Substitutions in a minibinder against a phage ABA sandwich domain

The target was a phage ABA sandwich domain-containing protein from Desulfovibrionaceae: MSELIIEDLEKQLDEFFGAELPDRALQDVNVALQVAEMVKCKGYSFQMEDLCRRSMDESMWRASFSKDGEDFYVDDARAAVAVCAAVVKALG

The starting design was a 91-residue minibinder: RRLKTILEPAPPGFSPEERRRFRRRQLARHRRLARELRSEMVVVSPEDFPPDPGEEIARALEEARREGIPEVRFLIGRRGAAVLQSFPVDQ

The site combined an exposed target strand, F46 to D50, with the loop after it, W61 and a neighbouring helix. The binder's fourth strand paired with that strand, its A82 and L84 making backbone hydrogen bonds to target D50 and M48. The binder's first helix brought L33, E36 and L37 against target W61, and R29 and R32 against the loop. Every structure and outcome here reflects a computational model's view of the interface, not a laboratory measurement.

1. P88A replaced a proline in the binder's fourth strand that had no consistent contact with the target. The variant was predicted to bind about as well as the starting design, which remained the running best. Alanine found no partner either, suggesting that the proline ring mattered little to the interface.

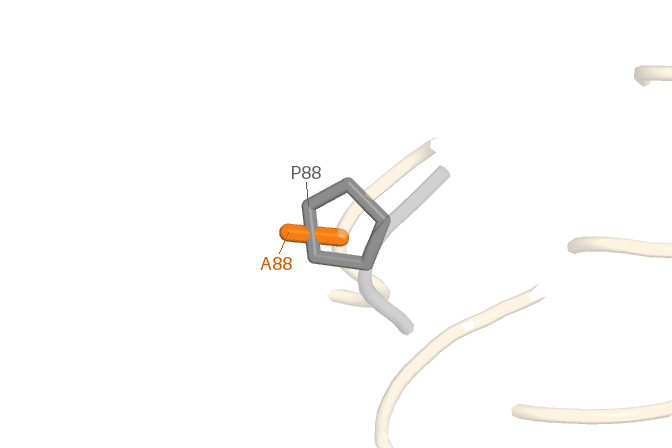
P88A, with the old side chain gray and the new one orange; target residues, blue in close-ups, are too distant to appear here. In every panel, a dashed line is a polar contact in that particular model; the text counts only contacts that most of the models share.

2. E36D+E71I+V83L changed three parts of the binder. E36 hydrogen-bonded to target S59 and W61, E71 in the third strand sat near the like-charged target E37, and V83 in the fourth rested against target Q47 and E49. The combination was predicted to bind worse and was dropped. It could not be placed reliably on the target. The shorter aspartate may have fallen short of its partners, though any of the three could have been responsible.

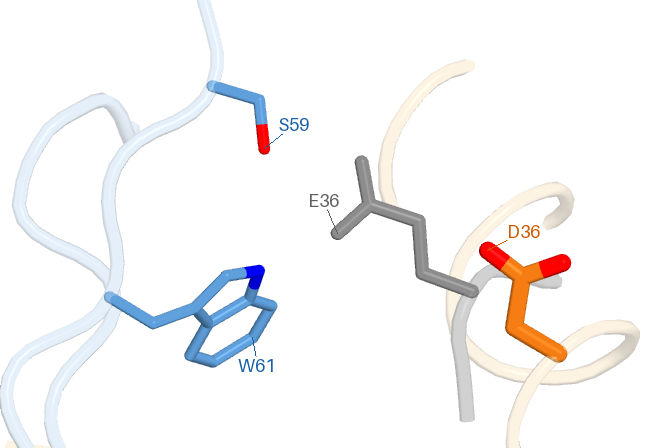
E36D, shown with target S59 and W61.

3. S86T added a methyl group to a fourth-strand serine that only grazed target K40. This design was predicted to bind far more tightly and became the running best. T86 hydrogen-bonded to target E37 and K40, and its backbone also bonded to K40. Elsewhere, binder R38 gained a backbone hydrogen bond to target N30, while binder R32 lost contact with target D57. Threonine's branched side chain favors strand geometry, and it probably held the hydroxyl toward the charged pair more steadily than serine could.

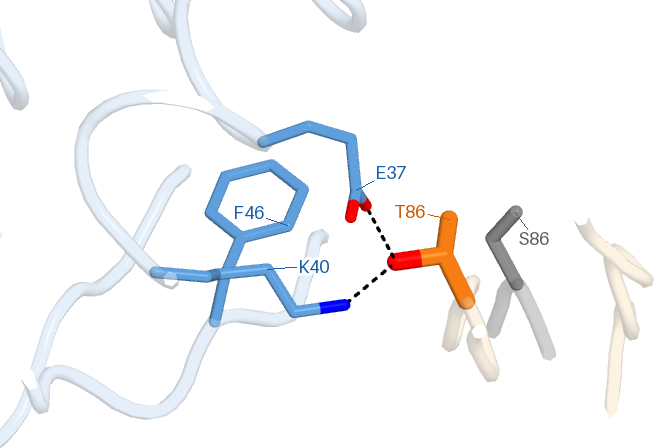
S86T beside target E37, K40 and F46.

4. A28G+R38K+E71Q was made with T86 in place. The binder's helical A28 had no regular partner, its loop residue R38 formed a salt bridge with target D28 and a backbone hydrogen bond to N30, and its E71 lay near target E37. Together the substitutions were predicted to impair binding severely, and no dependable arrangement of the complex emerged. Glycine may have loosened the helix, or lysine may have matched D28 less well than arginine's broad guanidinium group.

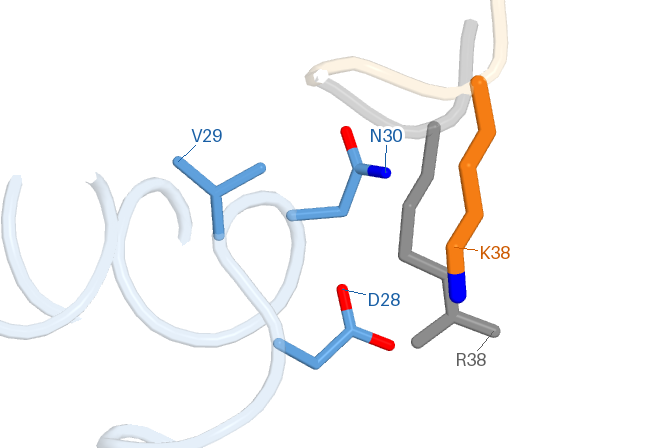
R38K with target D28, V29 and N30.

5. L37Y put a large aromatic side chain on the binder helix, where leucine had lain against target W61. The variant was predicted to bind much more weakly than the running best. Its position on the target was uncertain, but a reasonable inference is that the space beside W61 suited leucine and could not take a longer, rigid ring with a polar tip.

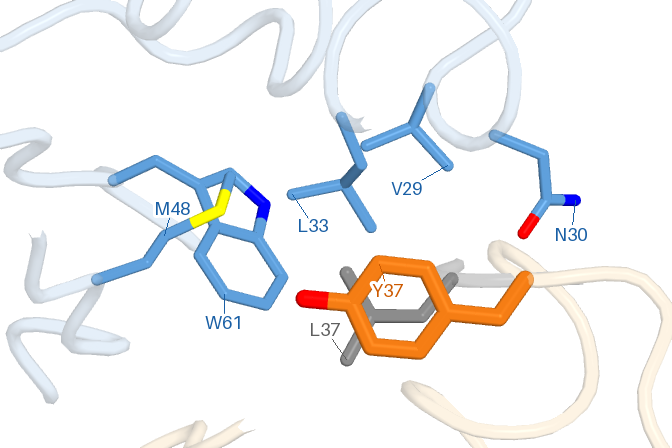
L37Y among target V29, N30, L33, M48 and W61.

6. E36K reversed the charge of the binder glutamate that hydrogen-bonded to target S59 and W61. It was predicted to destabilize the complex greatly, leaving no trustworthy contacts to inspect. A carboxylate can accept hydrogen bonds from a serine hydroxyl and a tryptophan NH, whereas charged lysine can only donate, which probably explains the loss.

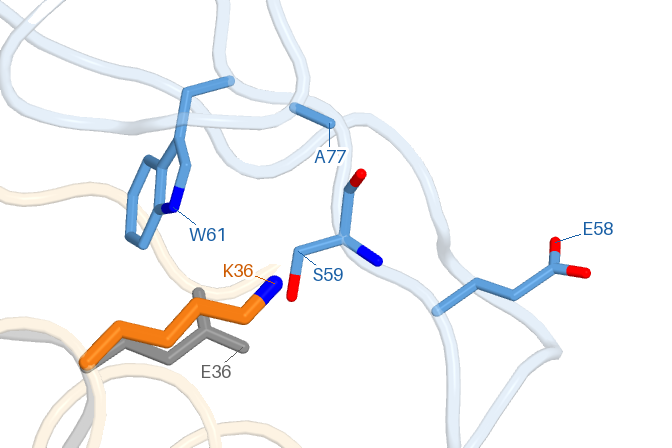
E36K overlaid on the earlier design's pose, with target E58, S59, W61 and A77.

7. R38N shortened and neutralized the binder loop residue that paired with target D28 and bonded through its backbone to target N30. The design was predicted to bind worse. N38 merely brushed N30, and the salt bridge was gone. Binder R73 and A81 also lost their packing against target L33 and E49, although binder R32 regained target D57 and binder E71 no longer sat close to target E37. Arginine's reach and charge seem to have secured this edge of the interface.

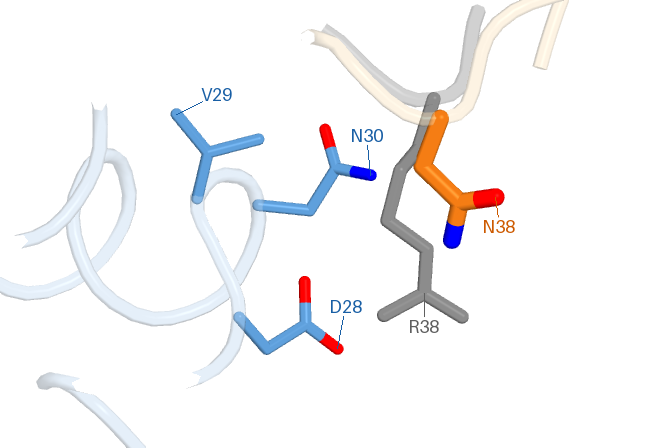
R38N near target D28, V29 and N30.

8. E36K+A82S+L84F altered the helix and the pairing strand together. Binder E36 bonded to target S59 and W61, binder A82 paired with the backbone of target D50, and binder L84 paired with target M48 while nestling against it and target L33. Binding was predicted to be far weaker, with no settled placement. E36K had been very damaging alone, so the round said little about the two strand substitutions.

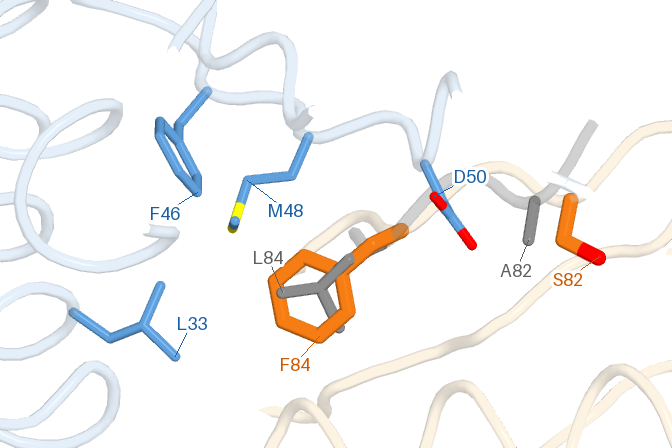
L84F and A82S with target L33, F46, M48 and D50.

9. R29K+L33K+L37M ran along one face of the binder helix. R29 made a salt bridge to target D50 and leaned on R53, binder L33 covered target D50 and W61, and L37 also met W61. The set was predicted to bind far worse, and its docking was unresolved. Putting a charged lysine where leucine had covered the tryptophan was a plausible cost, but it was not tested separately.

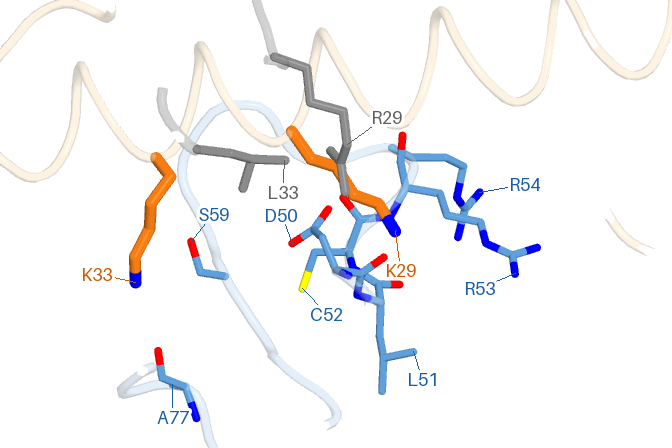
R29K and L33K superimposed on the earlier design's pose, with target residues including D50, R53, R54 and S59.

10. R32Y+L33R+R79Q replaced the binder leucine lying over target D50 and W61, along with two lightly engaged arginines. In the running best, helical R32 skimmed target S55, M56, E58 and S59, and loop residue R79 just reached target R53. These substitutions were predicted to impair binding greatly. Without a reliable model of the complex the cause remained open, though charge had again replaced a hydrophobic side chain beside W61.

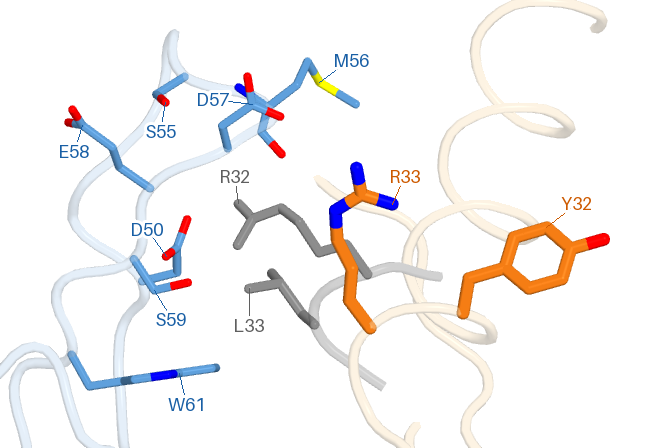
L33R and R32Y laid onto the earlier design's pose, with target D50, S55 to S59 and W61.

11. A81E+V83L+Q85R enlarged three side chains on the binder's fourth strand. A81 touched target E49, V83 lay across target Q47 and E49, and Q85 made glancing contact with Q47. The variant was predicted to bind much more weakly and took up no well-defined position. Repulsion between the new glutamate and target E49 may have contributed, as may the loss of a strand-favoring valine.

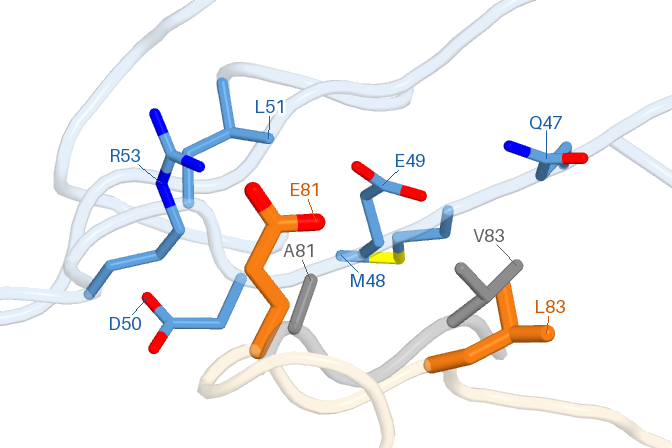
A81E and V83L alongside target Q47 to L51 and R53.

12. R32Q+R79E+A81M changed binder R32, which lightly touched the target loop around M56, binder R79, which grazed target R53, and binder A81, which sat against target E49. The trio was predicted to destabilize the complex severely, and the new contacts could not be assigned. Methionine might have been too bulky beside the paired strands, but its effect could not be separated from the removal of two arginines.

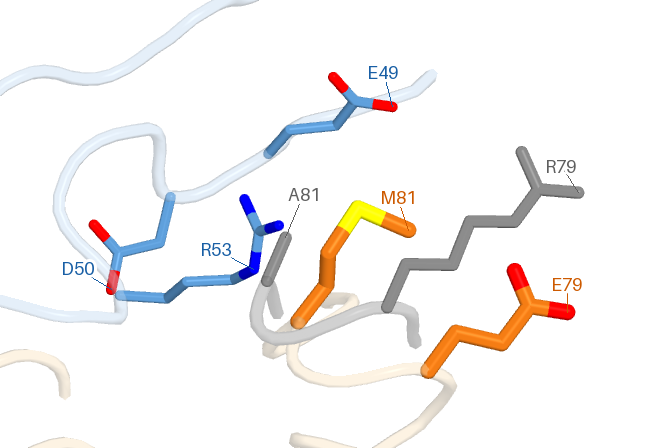
A81M and R79E with target E49, D50 and R53.

13. E36A trimmed the binder's hydrogen-bonding partner for target S59 and W61 down to a methyl group. It was predicted to bind far worse, with no convincing bound arrangement. Since alanine is small and comfortable in helices, the result pointed to a need for the glutamate itself, beyond any clash that lysine might have caused in round 6.

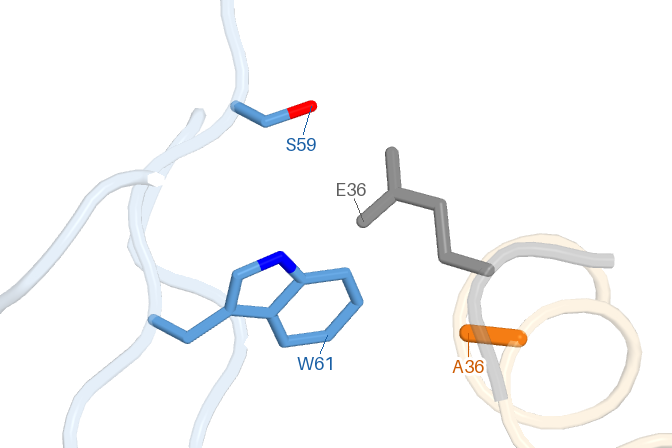
E36A facing target S59 and W61.

14. T86D placed a carboxylate where the binder's threonine hydrogen-bonded to target E37 and K40. The substitution was predicted to impair binding sharply. D86 lost those bonds and sat close to the negative charge of E37. Binder E71 picked up a salt bridge with target K40, but binder R29 let go of target D50 and R53, and binder E36 lost its bond to target S59. Charge repulsion and aspartate's poor fit to strands probably unsettled the wider interface.

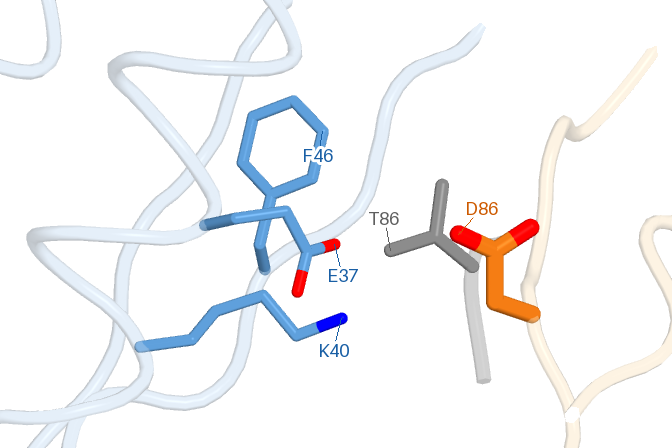
T86D next to target E37, K40 and F46.

15. R1M+R32H+L37V involved the binder's first strand and helix. R1 rested on target N30, R32 skirted target S55, M56, E58 and S59, and L37 pressed against target W61. The design was predicted to bind much worse, and how it would sit on the target was unclear. Valine is shorter than leucine and less suited to helices, so weaker packing on W61 was one possible explanation among several.

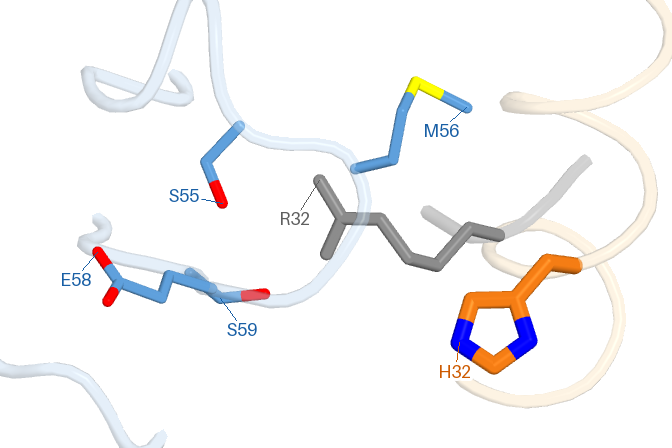
R32H overlaid on the earlier design's pose, with target S55, M56, E58 and S59.

16. R29Y+R79E+A81S changed binder residues around the end of the target strand. R29 formed a salt bridge with target D50 and lay against R53, R79 grazed that same arginine, and A81 touched target E49. The combination was predicted to improve binding and became the running best, retaining T86. Y29 hydrogen-bonded to D50 and packed against target R54, and E79 made a backbone hydrogen bond to R53. S81 kept the packing on E49 while hydrogen-bonding to it and to the D50 backbone. Target R54 also gained a salt bridge with binder E8, packing with binder F22 and a backbone pairing with binder G80. Removing two positive charges may have let this arginine-bearing loop settle closer, with serine supplying a hydroxyl at little cost in bulk. No single substitution could be credited, and R79E had also been part of the unfavorable set in round 12.

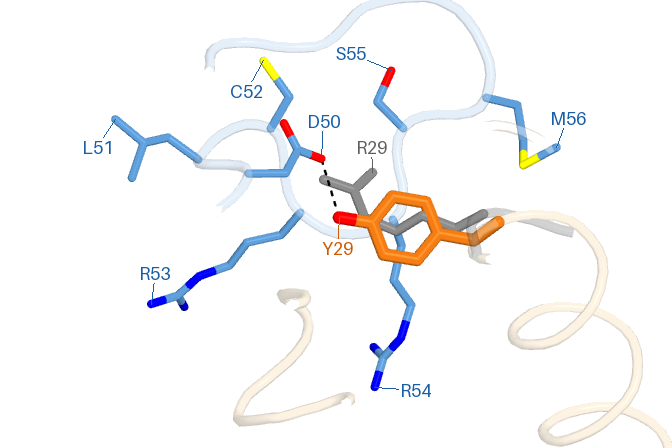
R29Y with the target segment from D50 to M56, including R54.

17. E36R, made on the new running best, exchanged the binder glutamate bonded to target S59 and W61 for a long, positive side chain. It was predicted to bind far more weakly and could not be positioned with any certainty. Like lysine and alanine, arginine offers no side-chain hydrogen-bond acceptor, and the added contacts around target R54 apparently could not compensate.

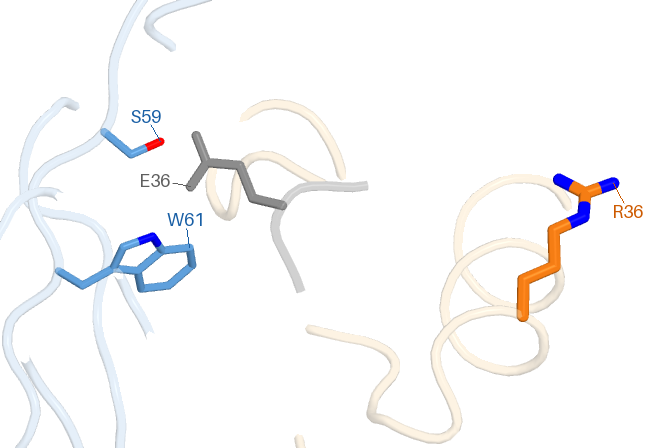
E36R superimposed on the earlier design's pose, with target S59 and W61.

18. L37N+R38A+S81N affected the binder's helix, the following loop and the fourth strand. L37 contacted target V29 and W61, while R38 lay against target D28 and V29, with its salt bridge to D28 and backbone bond to N30. S81 bonded to target E49 and D50. The set was predicted to destabilize the complex greatly and yielded no reliable geometry. Losing both hydrophobic packing and the salt bridge would fit rounds 5 and 7, though the share of each substitution was unknown.

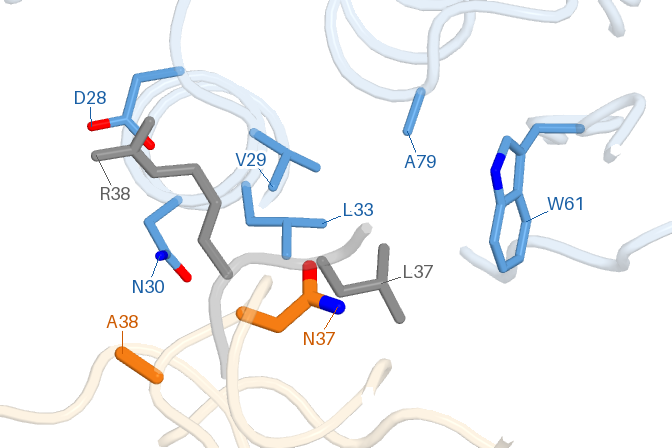
R38A and L37N laid onto the earlier design's pose, with target residues including D28, V29, N30 and W61.

19. E36T+R73I+E79D shortened three binder side chains. E36 bonded to target S59 and W61, R73 in the third strand bonded to target N30 and lay on target L33, and E79 made a backbone hydrogen bond to target R53. The variant was predicted to bind far worse, with its placement undetermined. Given the earlier substitutions at position 36, loss of that glutamate was a likely contributor, but the other two could have added to the damage.

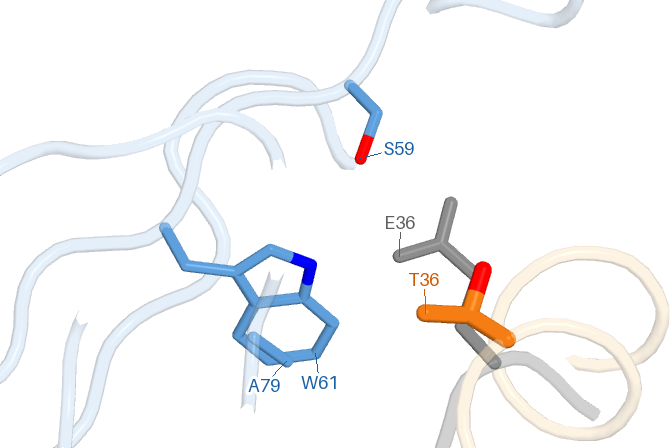
E36T with target S59, W61 and A79.

The best design overall came from round 16, carried R29Y+R79E+A81S+S86T, and was predicted to bind far more tightly than the start, with a confidently modelled interface: RRLKTILEPAPPGFSPEERRRFRRRQLAYHRRLARELRSEMVVVSPEDFPPDPGEEIARALEEARREGIPEVRFLIGREGSAVLQTFPVDQ

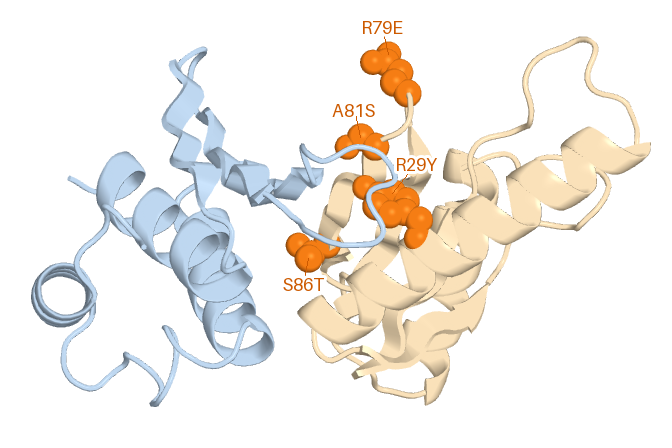
The whole final complex, with the target pale blue, the binder pale orange and the side chains that differ from the start as orange spheres.

For this target, the predictions favor a binder that pairs a strand with target M48 and D50, as binder A82 and L84 did, and lays a helix over target W61. On that helix, the clearest preference is for glutamate at 36, to hydrogen-bond with target S59 and W61, flanked by leucines at 33 and 37. Arginine at binder position 38 suits target D28, and threonine at 86 offers a neutral hydroxyl to target E37 and K40. Around target E49 to R54, the predictions favor binder tyrosine at 29, glutamate at 79 and serine at 81, supported only as a group.

The predictions argue against alanine or a positive charge at binder position 36, tyrosine at 37, asparagine at 38 and aspartate at 86. Positive charge at 33 and side chains larger than serine at 81 also look unfavorable, though less certainly, because they appeared only alongside other substitutions.